# Tuning a minibinder against LuxO

The target was the sigma-54 factor interaction domain of the regulatory protein LuxO, from Vibrio cholerae serotype O1.

Target sequence: IIGNSGPMLAMKADIDVVAPSQFNILIHGETGVGKELVARTIHQRSNRKRQPLVYVNCAAIPENLLESELFGHVKGAFTGADRARMGKFALADGGTLFLDEIGELPLSAQSKILRALQNHEIQPVGQDRVQTVDVRILAATNRDLKKEVEAGRFRADLYHRLSVYPIYVPPLRERKGDLSLLAGYFVEQARRKLGITQLKLHGDVLSQLIQYPWPGNVRELEHVINRAAL

Starting binder sequence: MKKTITLKVKNEKEINGKTVLILEDAPERGHPYQPDDGKFKFYDRIDSAWYELERNSDGTFLARRID

Folding the sequences together gives this model.
Amino acid sequence: IIGNSGPMLAMKADIDVVAPSQFNILIHGETGVGKELVARTIHQRSNRKRQPLVYVNCAAIPENLLESELFGHVKGAFTGADRARMGKFALADGGTLFLDEIGELPLSAQSKILRALQNHEIQPVGQDRVQTVDVRILAATNRDLKKEVEAGRFRADLYHRLSVYPIYVPPLRERKGDLSLLAGYFVEQARRKLGITQLKLHGDVLSQLIQYPWPGNVRELEHVINRAAL
Amino acid sequence: MKKTITLKVKNEKEINGKTVLILEDAPERGHPYQPDDGKFKFYDRIDSAWYELERNSDGTFLARRID
Repeated sequence: IIGNSGPMLAMKADIDVVAPSQFNILIHGETGVGKELVARTIHQRSNRKRQPLVYVNCAAIPENLLESELFGHVKGAFTGADRARMGKFALADGGTLFLDEIGELPLSAQSKILRALQNHEIQPVGQDRVQTVDVRILAATNRDLKKEVEAGRFRADLYHRLSVYPIYVPPLRERKGDLSLLAGYFVEQARRKLGITQLKLHGDVLSQLIQYPWPGNVRELEHVINRAAL
Repeated sequence: MKKTITLKVKNEKEINGKTVLILEDAPERGHPYQPDDGKFKFYDRIDSAWYELERNSDGTFLARRID
């Protein structure tokens, strides 16, 4: 993880403390701050590092298919279920499941995830029997889940089971001094991808980049540098 | 004079041999932890500053800015 700003050092210390534990982890941060890299680092520093790390973006899956993706389904469970499929929870058994954008889950999926956390059980769509799973949950969100609970869109009991040790990923604008490190990294990555022998940021450009608030954070910086390299 | 604040703790846990404090307003403020040979340390995201902490007799913590 690139960065030596005060907030990043605090976050790295949090990772060092929590990664070897068995806690489920809620990762807070704006879009594009690198919550996925944080989740991967937690898994890699855990005692499950040799086990599966399964990724799900809860916002990228249509709501009507989300339960099937997470929990699997039997043949004929719904229109288009031409064959049985194993869900993401079962794939992550013994390992880690990263639920990106967990605030996008409908309440029905939240209830099933809570059962998995409480009882270590999942139920494929269209099947009455439960399956036992042992899954560490890493979840990420850019929403204020406390407000989502107050609004009735997120279950309070699920929130409290995920938020035992919340981790905050600072936005790029709060990471004083880290932007130049990240920019240099992305310039070098772009240079290698394009097969160029030399690619550097001009000092005038760097000064302008430092003043921009980066609403898309690290992901936006990467895109801007890749486009400029062309 | 360095800024001081009083912090309210939701939970206190031991993780990997370290005592960790879970603040009521996490993640906004973070998680104070005690290093092996020192006082509790804490980066406050609201103030953008490092603090050292001492436990008060009433269960709250007094945090003094150190940077």

All structures and binding changes here came from a computational model, and none was measured.

## Step 1: Tyr43Leu and Trp50Phe

Tyr43Leu and Trp50Phe shrank two aromatic side chains on the binder's fourth and fifth strands, and together they were expected to hurt. The model could not place either the starting binder or this variant on the target with confidence, so there were no reliable contacts to explain the difference. The starting design remained the parent sequence.

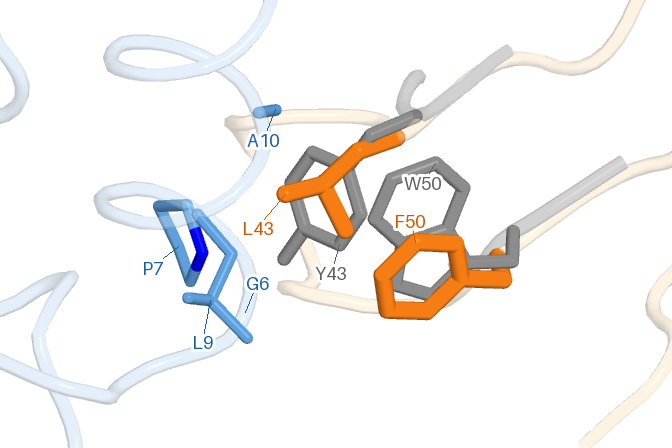
Tyr43Leu and Trp50Phe near target Gly6, Pro7, Leu9 and Ala10, with old side chains in gray, new ones in orange and target residues in blue. These views use one predicted model apiece and draw its polar contacts as dashes; only those that persist from model to model count as bonds in the text.

## Step 2: Pro27Trp and Tyr33Ile

With two loop mutations, Pro27Trp and Tyr33Ile, the binder was predicted to bind far more tightly. It now took up a defined position on the target. Its Trp27 lay against target Leu26, His28, Leu145, Lys146, Tyr159 and Pro166, while its Ile33 met Ala13 and Val17 on a target helix.

Tryptophan's broad ring system plausibly suited that cluster of mostly nonpolar and aromatic side chains, and branched isoleucine was a natural match for a small hydrophobic patch. Because they arrived together, neither could take sole credit. Both entered the parent sequence.

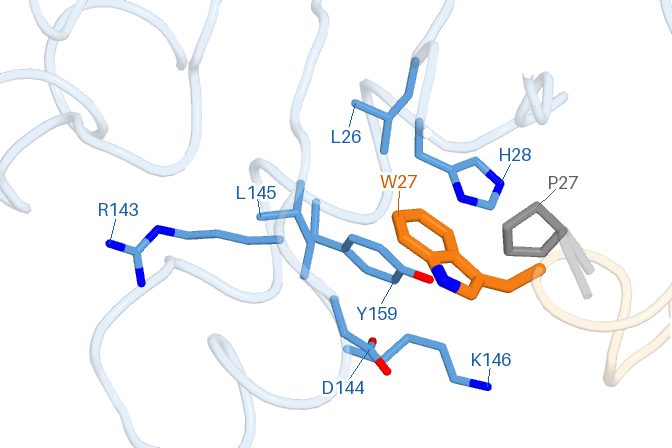
Pro27Trp among target residues including Leu26, His28, Leu145, Lys146 and Tyr159.

## Step 3: Arg45Phe

Arg45Phe, in a binder loop, was inferior by the score. Arginine had rested against target Tyr168, and phenylalanine kept that contact while also reaching target Pro7. Other contacts appeared too, including a backbone hydrogen bond from binder Trp27 to target His28. These gains did not explain the decline, a reminder that extra contacts need not improve a prediction. Arg45 stayed.

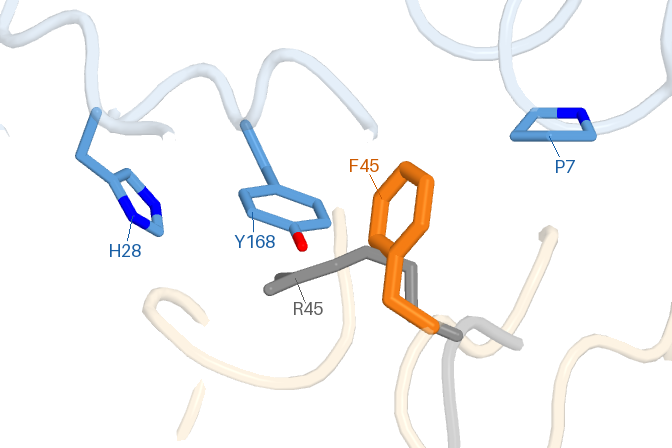
Arg45Phe with target Pro7, His28 and Tyr168.

## Step 4: Lys18Leu and His31Ile

Lys18Leu on the binder's third strand and His31Ile in a loop made it less likely to bind, by the model. Position 18 only grazed target Val17 with either side chain. Ile31 still lay against target Tyr165 and Pro166, but its hydrocarbon side chain could not reproduce histidine's hydrogen bond to the Pro166 backbone.

That loss may have mattered, although hydrogen bonds rearranged elsewhere and binder Ile22 also parted from target Tyr165. Neither mutation was kept.

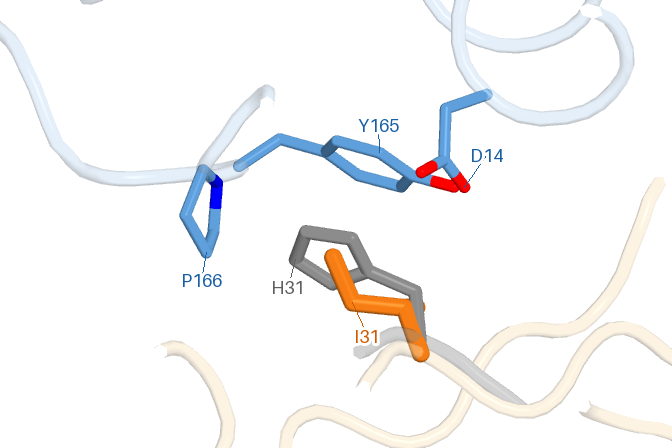
His31Ile beside target Asp14, Tyr165 and Pro166.

## Step 5: Trp27Ile and His31Leu

The binder loop mutations Trp27Ile and His31Leu were predicted to be very harmful. In the parent sequence, both rings had touched target Pro166, and His31 had hydrogen-bonded to its backbone. With aliphatic side chains in their place, the model found no dependable binding arrangement. Hydrophobicity alone was apparently not enough at this pair of positions, and the variant was dropped.

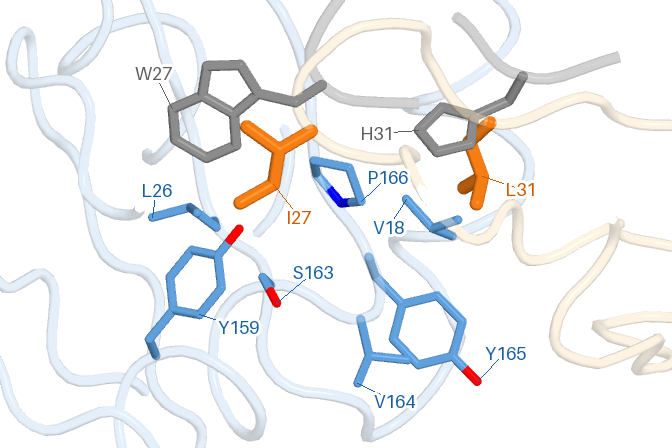
Trp27Ile and His31Leu with target residues including Leu26, Tyr159, Tyr165 and Pro166.

## Step 6: Trp27Asp and Ile33Phe

A binder carrying Trp27Asp and Ile33Phe was predicted to bind far more weakly. It could no longer be placed with confidence. Aspartate offered a short, charged side chain where tryptophan had covered target Leu26, Leu145 and Tyr159, probably a poor trade. Phenylalanine may also have been too bulky for isoleucine's spot beside target Ala13 and Val17. The parent sequence was unchanged.

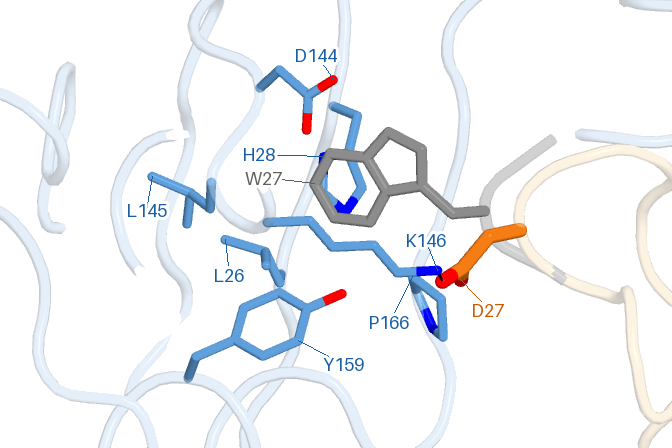
Trp27Asp with target residues including Leu26, Asp144, Leu145, Lys146 and Tyr159.

## Step 7: Trp27Pro and Ile33Ala

Trp27Pro restored the binder's original proline while Ile33Ala trimmed position 33, and the result was far inferior by the score. Of tryptophan's target partners, proline retained only His28 and Pro166, and alanine made no lasting contact. The binder shifted, with its Val20 and Ile22 leaving target Tyr165 and its His31 meeting target Ala10 and Met11. The smaller side chains seemed unable to hold the earlier arrangement, and both were discarded.

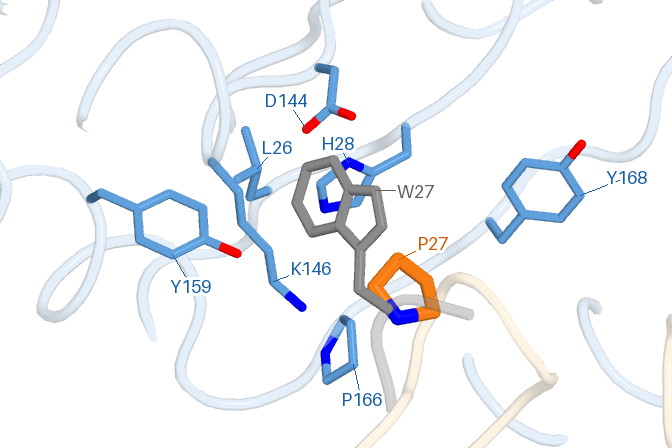
Trp27Pro with target residues including Leu26, His28, Tyr159 and Pro166.

## Step 8: Trp27Tyr and Arg45Gly

Pairing Trp27Tyr with Arg45Gly was expected to hurt badly. Binder Trp27 had covered the patch around target Tyr159, and Arg45 had leaned on target Tyr168, but the variant had no convincing position at all. Tyrosine's smaller ring may have been an inadequate substitute, or glycine may have removed useful packing and loosened its loop. This step could not separate those possibilities, and the parent sequence stood.

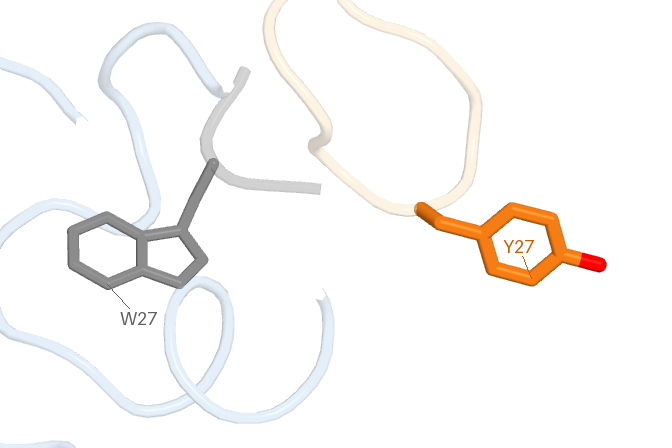
Trp27Tyr, with the old binder laid onto the new pose and no target residue near enough to draw.

## Step 9: Trp50Leu

On its own, Trp50Leu on the fifth strand left the binder much less likely to bind, by the model. Trp50 had lain against target Gly6 and Ala10, and with leucine the whole placement became uncertain. Glycine and alanine leave a shallow surface on a helix, which a wide, flat ring probably covered better than a smaller side chain could. The decline in step 1, which included Trp50Phe, fitted that reading. Trp50 was retained.

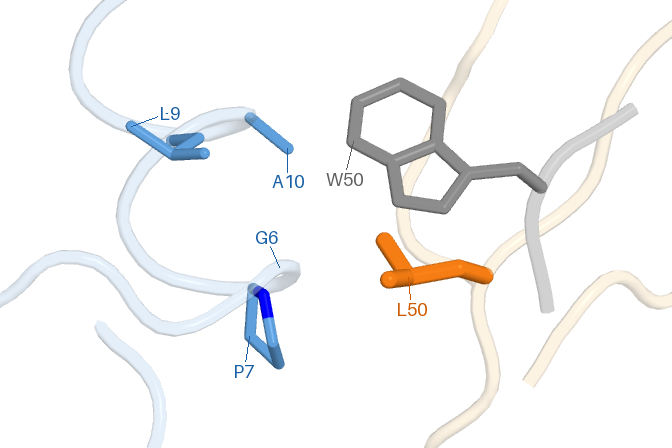
Trp50Leu near target Gly6, Pro7, Leu9 and Ala10.

## Step 10: Trp27Glu and Tyr51Arg

Trp27Glu, together with Tyr51Arg on the binder's fifth strand, was predicted to be harmful. Position 51 had no persistent target contact before or after. Glu27 hydrogen-bonded to target His28 and Tyr159 and formed a salt bridge with target Lys146, but it gave up tryptophan's packing against Leu26 and Leu145. Meanwhile, binder Glu28 lost its own salt bridge to Lys146.

The new polar contacts may explain why this setback was milder than the others that removed Trp27, though they apparently could not make up for the lost nonpolar surface. Both mutations were set aside.

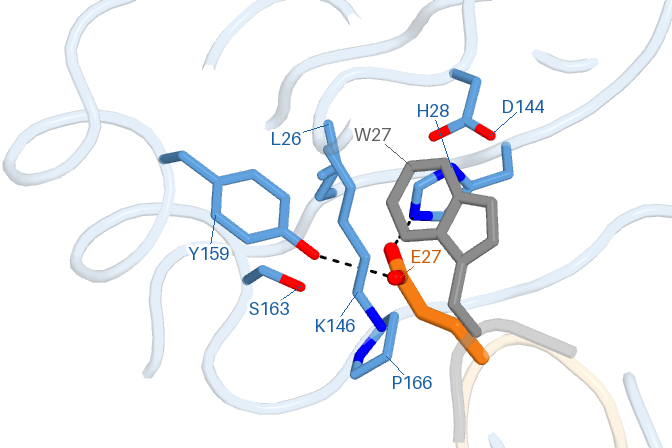
Trp27Glu with target residues including His28, Lys146, Tyr159 and Pro166.

## Step 11: Lys18Met and Tyr43Met

With Lys18Met and Tyr43Met on its third and fourth strands, the binder was predicted to bind more weakly. Met18 made fuller contact with target Val17 than lysine had. Met43 kept tyrosine's contacts with target Gly6 and Pro7 but lost Ala10, and binder Ile15 slipped off target Tyr165. A flat ring may have suited this helix better than a flexible chain, although the effect of position 43 was not isolated. Neither methionine was carried forward.

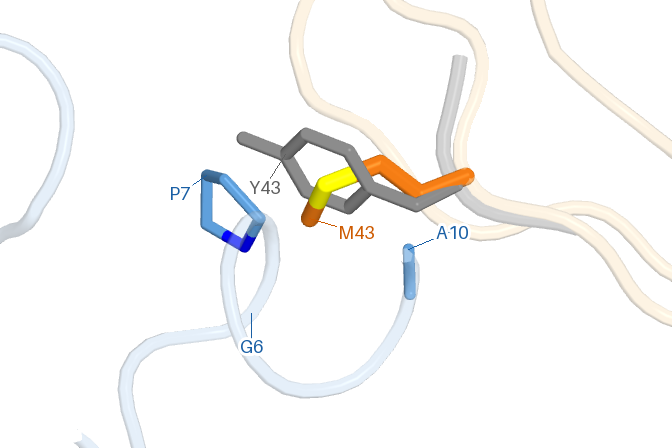
Tyr43Met beside target Gly6, Pro7 and Ala10.

## Step 12: Asn11Glu and Ser48Lys

Asn11Glu on the second strand and Ser48Lys on the fifth gave a binder that was slightly superior by the score. Neither original residue had touched the target consistently, and Glu11 did not either. The longer, positively charged Lys48 reached target Glu174 to form a salt bridge. Elsewhere, binder Lys13 gained contact with target Phe23, while binder Tyr43 lost target Gly6.

The salt bridge or the new packing might have contributed, but the small gain could not be assigned to either mutation. Both joined the parent sequence.

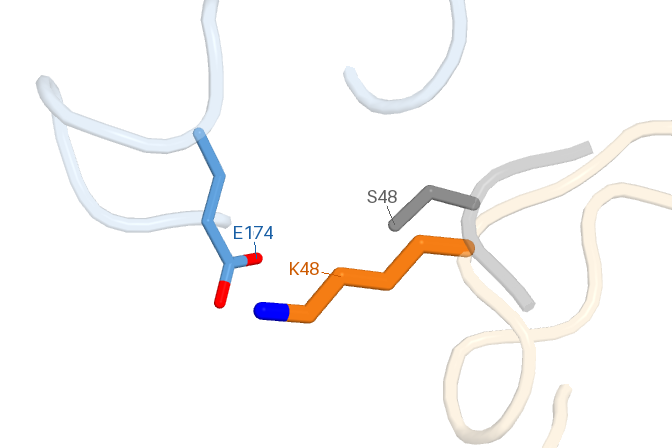
Ser48Lys with target Glu174.

## Step 13: Asp47Asn

Asp47Asn removed a negative charge from a binder loop and was expected to help. Neither side chain made steady contact with the target, and the salt bridge between binder Lys48 and target Glu174 disappeared, so the contacts did not account for the improvement. A longer-range electrostatic effect was one possibility, and the salt bridge itself appeared dispensable. Asn47 became part of the parent sequence.

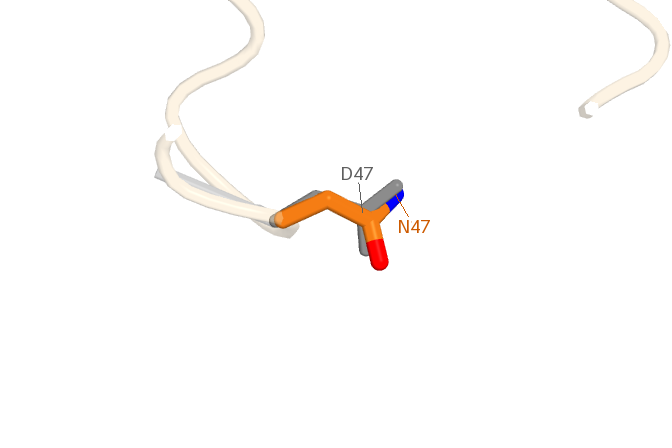
Asp47Asn, with no target residue close enough to be drawn.

## Step 14: Ile15Leu and His31Leu

Ile15Leu on the binder's second strand, combined with His31Leu, was predicted to be very harmful. Ile15 had touched target Val17, Phe23 and Tyr165, whereas leucine, with its different branching, missed Phe23. His31 had sat against target Tyr165 and Pro166, but Leu31 merely brushed Asp14, Val18 and Tyr165. Binder Val20 also lost target Val17.

By this stage His31 no longer showed its hydrogen bond to the target backbone, so any advantage it held may have come from the shape of its ring. Both leucines were rejected.

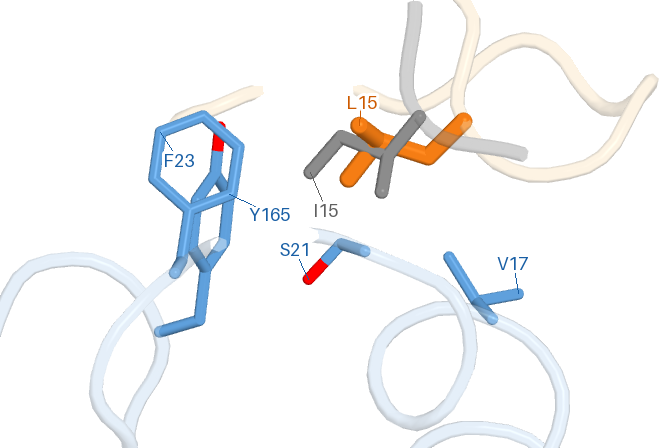
Ile15Leu with target Val17, Ser21, Phe23 and Tyr165.

## Step 15: Trp27Ser and Ile33Lys

After Trp27Ser and Ile33Lys, the binder was far less likely to bind, by the model. No trustworthy placement remained. Serine was presumably too small to cover tryptophan's patch around target Leu26, Leu145 and Tyr159, while lysine brought a charge to a position that had faced nonpolar target Ala13 and Val17. The parent sequence kept Trp27 and Ile33.

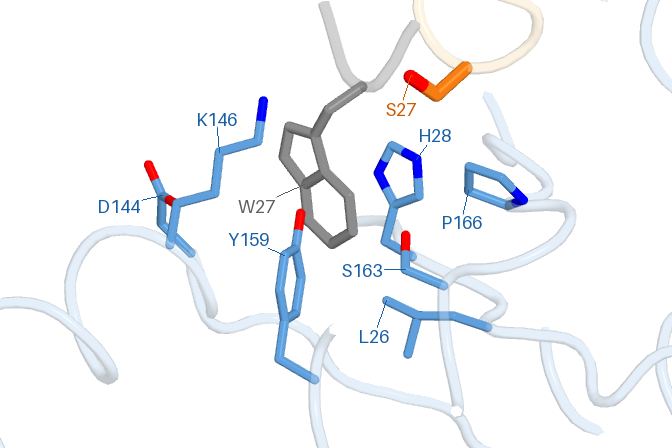
Trp27Ser with target residues including Leu26, His28, Lys146, Tyr159 and Pro166.

## The design with Asn11Glu, Pro27Trp, Tyr33Ile, Asp47Asn and Ser48Lys

The best design overall came from step 13 and carried the mutations kept in steps 2, 12 and 13. It was predicted to bind far more tightly than the starting binder, although confidence in its modelled interface was only moderate.

Final binder sequence: MKKTITLKVKEEKEINGKTVLILEDAWERGHPIQPDDGKFKFYDRINKAWYELERNSDGTFLARRID

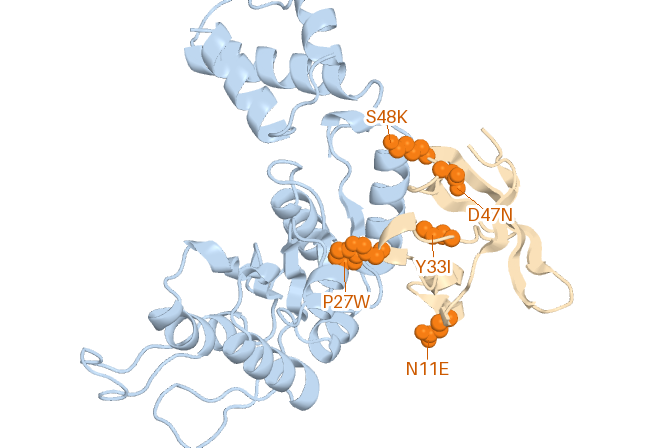
The whole final complex, with the target in pale blue, the binder in pale orange and the side chains that differ from the start as orange spheres.

## What this target wanted from a binder

The predictions favored tryptophan at binder position 27, spread across target Leu26, His28, Asp144, Leu145, Lys146, Tyr159 and Pro166, together with a branched hydrophobic Ile33 against target Ala13 and Val17. Every variant that replaced Trp27 fared worse, though each carried a second mutation. The most direct evidence for a large aromatic side chain came from binder Trp50, over target Gly6 and Ala10.

Around these positions, the model preferred binder Arg45 to phenylalanine beside target Tyr168. Paired mutations suggested keeping the binder's His31 ring against target Tyr165 and Pro166, its Ile15 against target Val17, Phe23 and Tyr165, and its Tyr43 by target Pro7. Binder Val20 and Ile22 added nonpolar packing, while Asn16 hydrogen-bonded to the backbone of target Asp16 and Glu28 paired with target Lys146, though none of these was varied. Away from direct contact, neutral asparagine was favored over aspartate at binder position 47.

The predictions argued against shrinking either tryptophan, putting charges at binder positions 27 or 33, exchanging His31 for an aliphatic side chain, and assuming that an added hydrophobic contact or salt bridge would by itself raise the predicted affinity.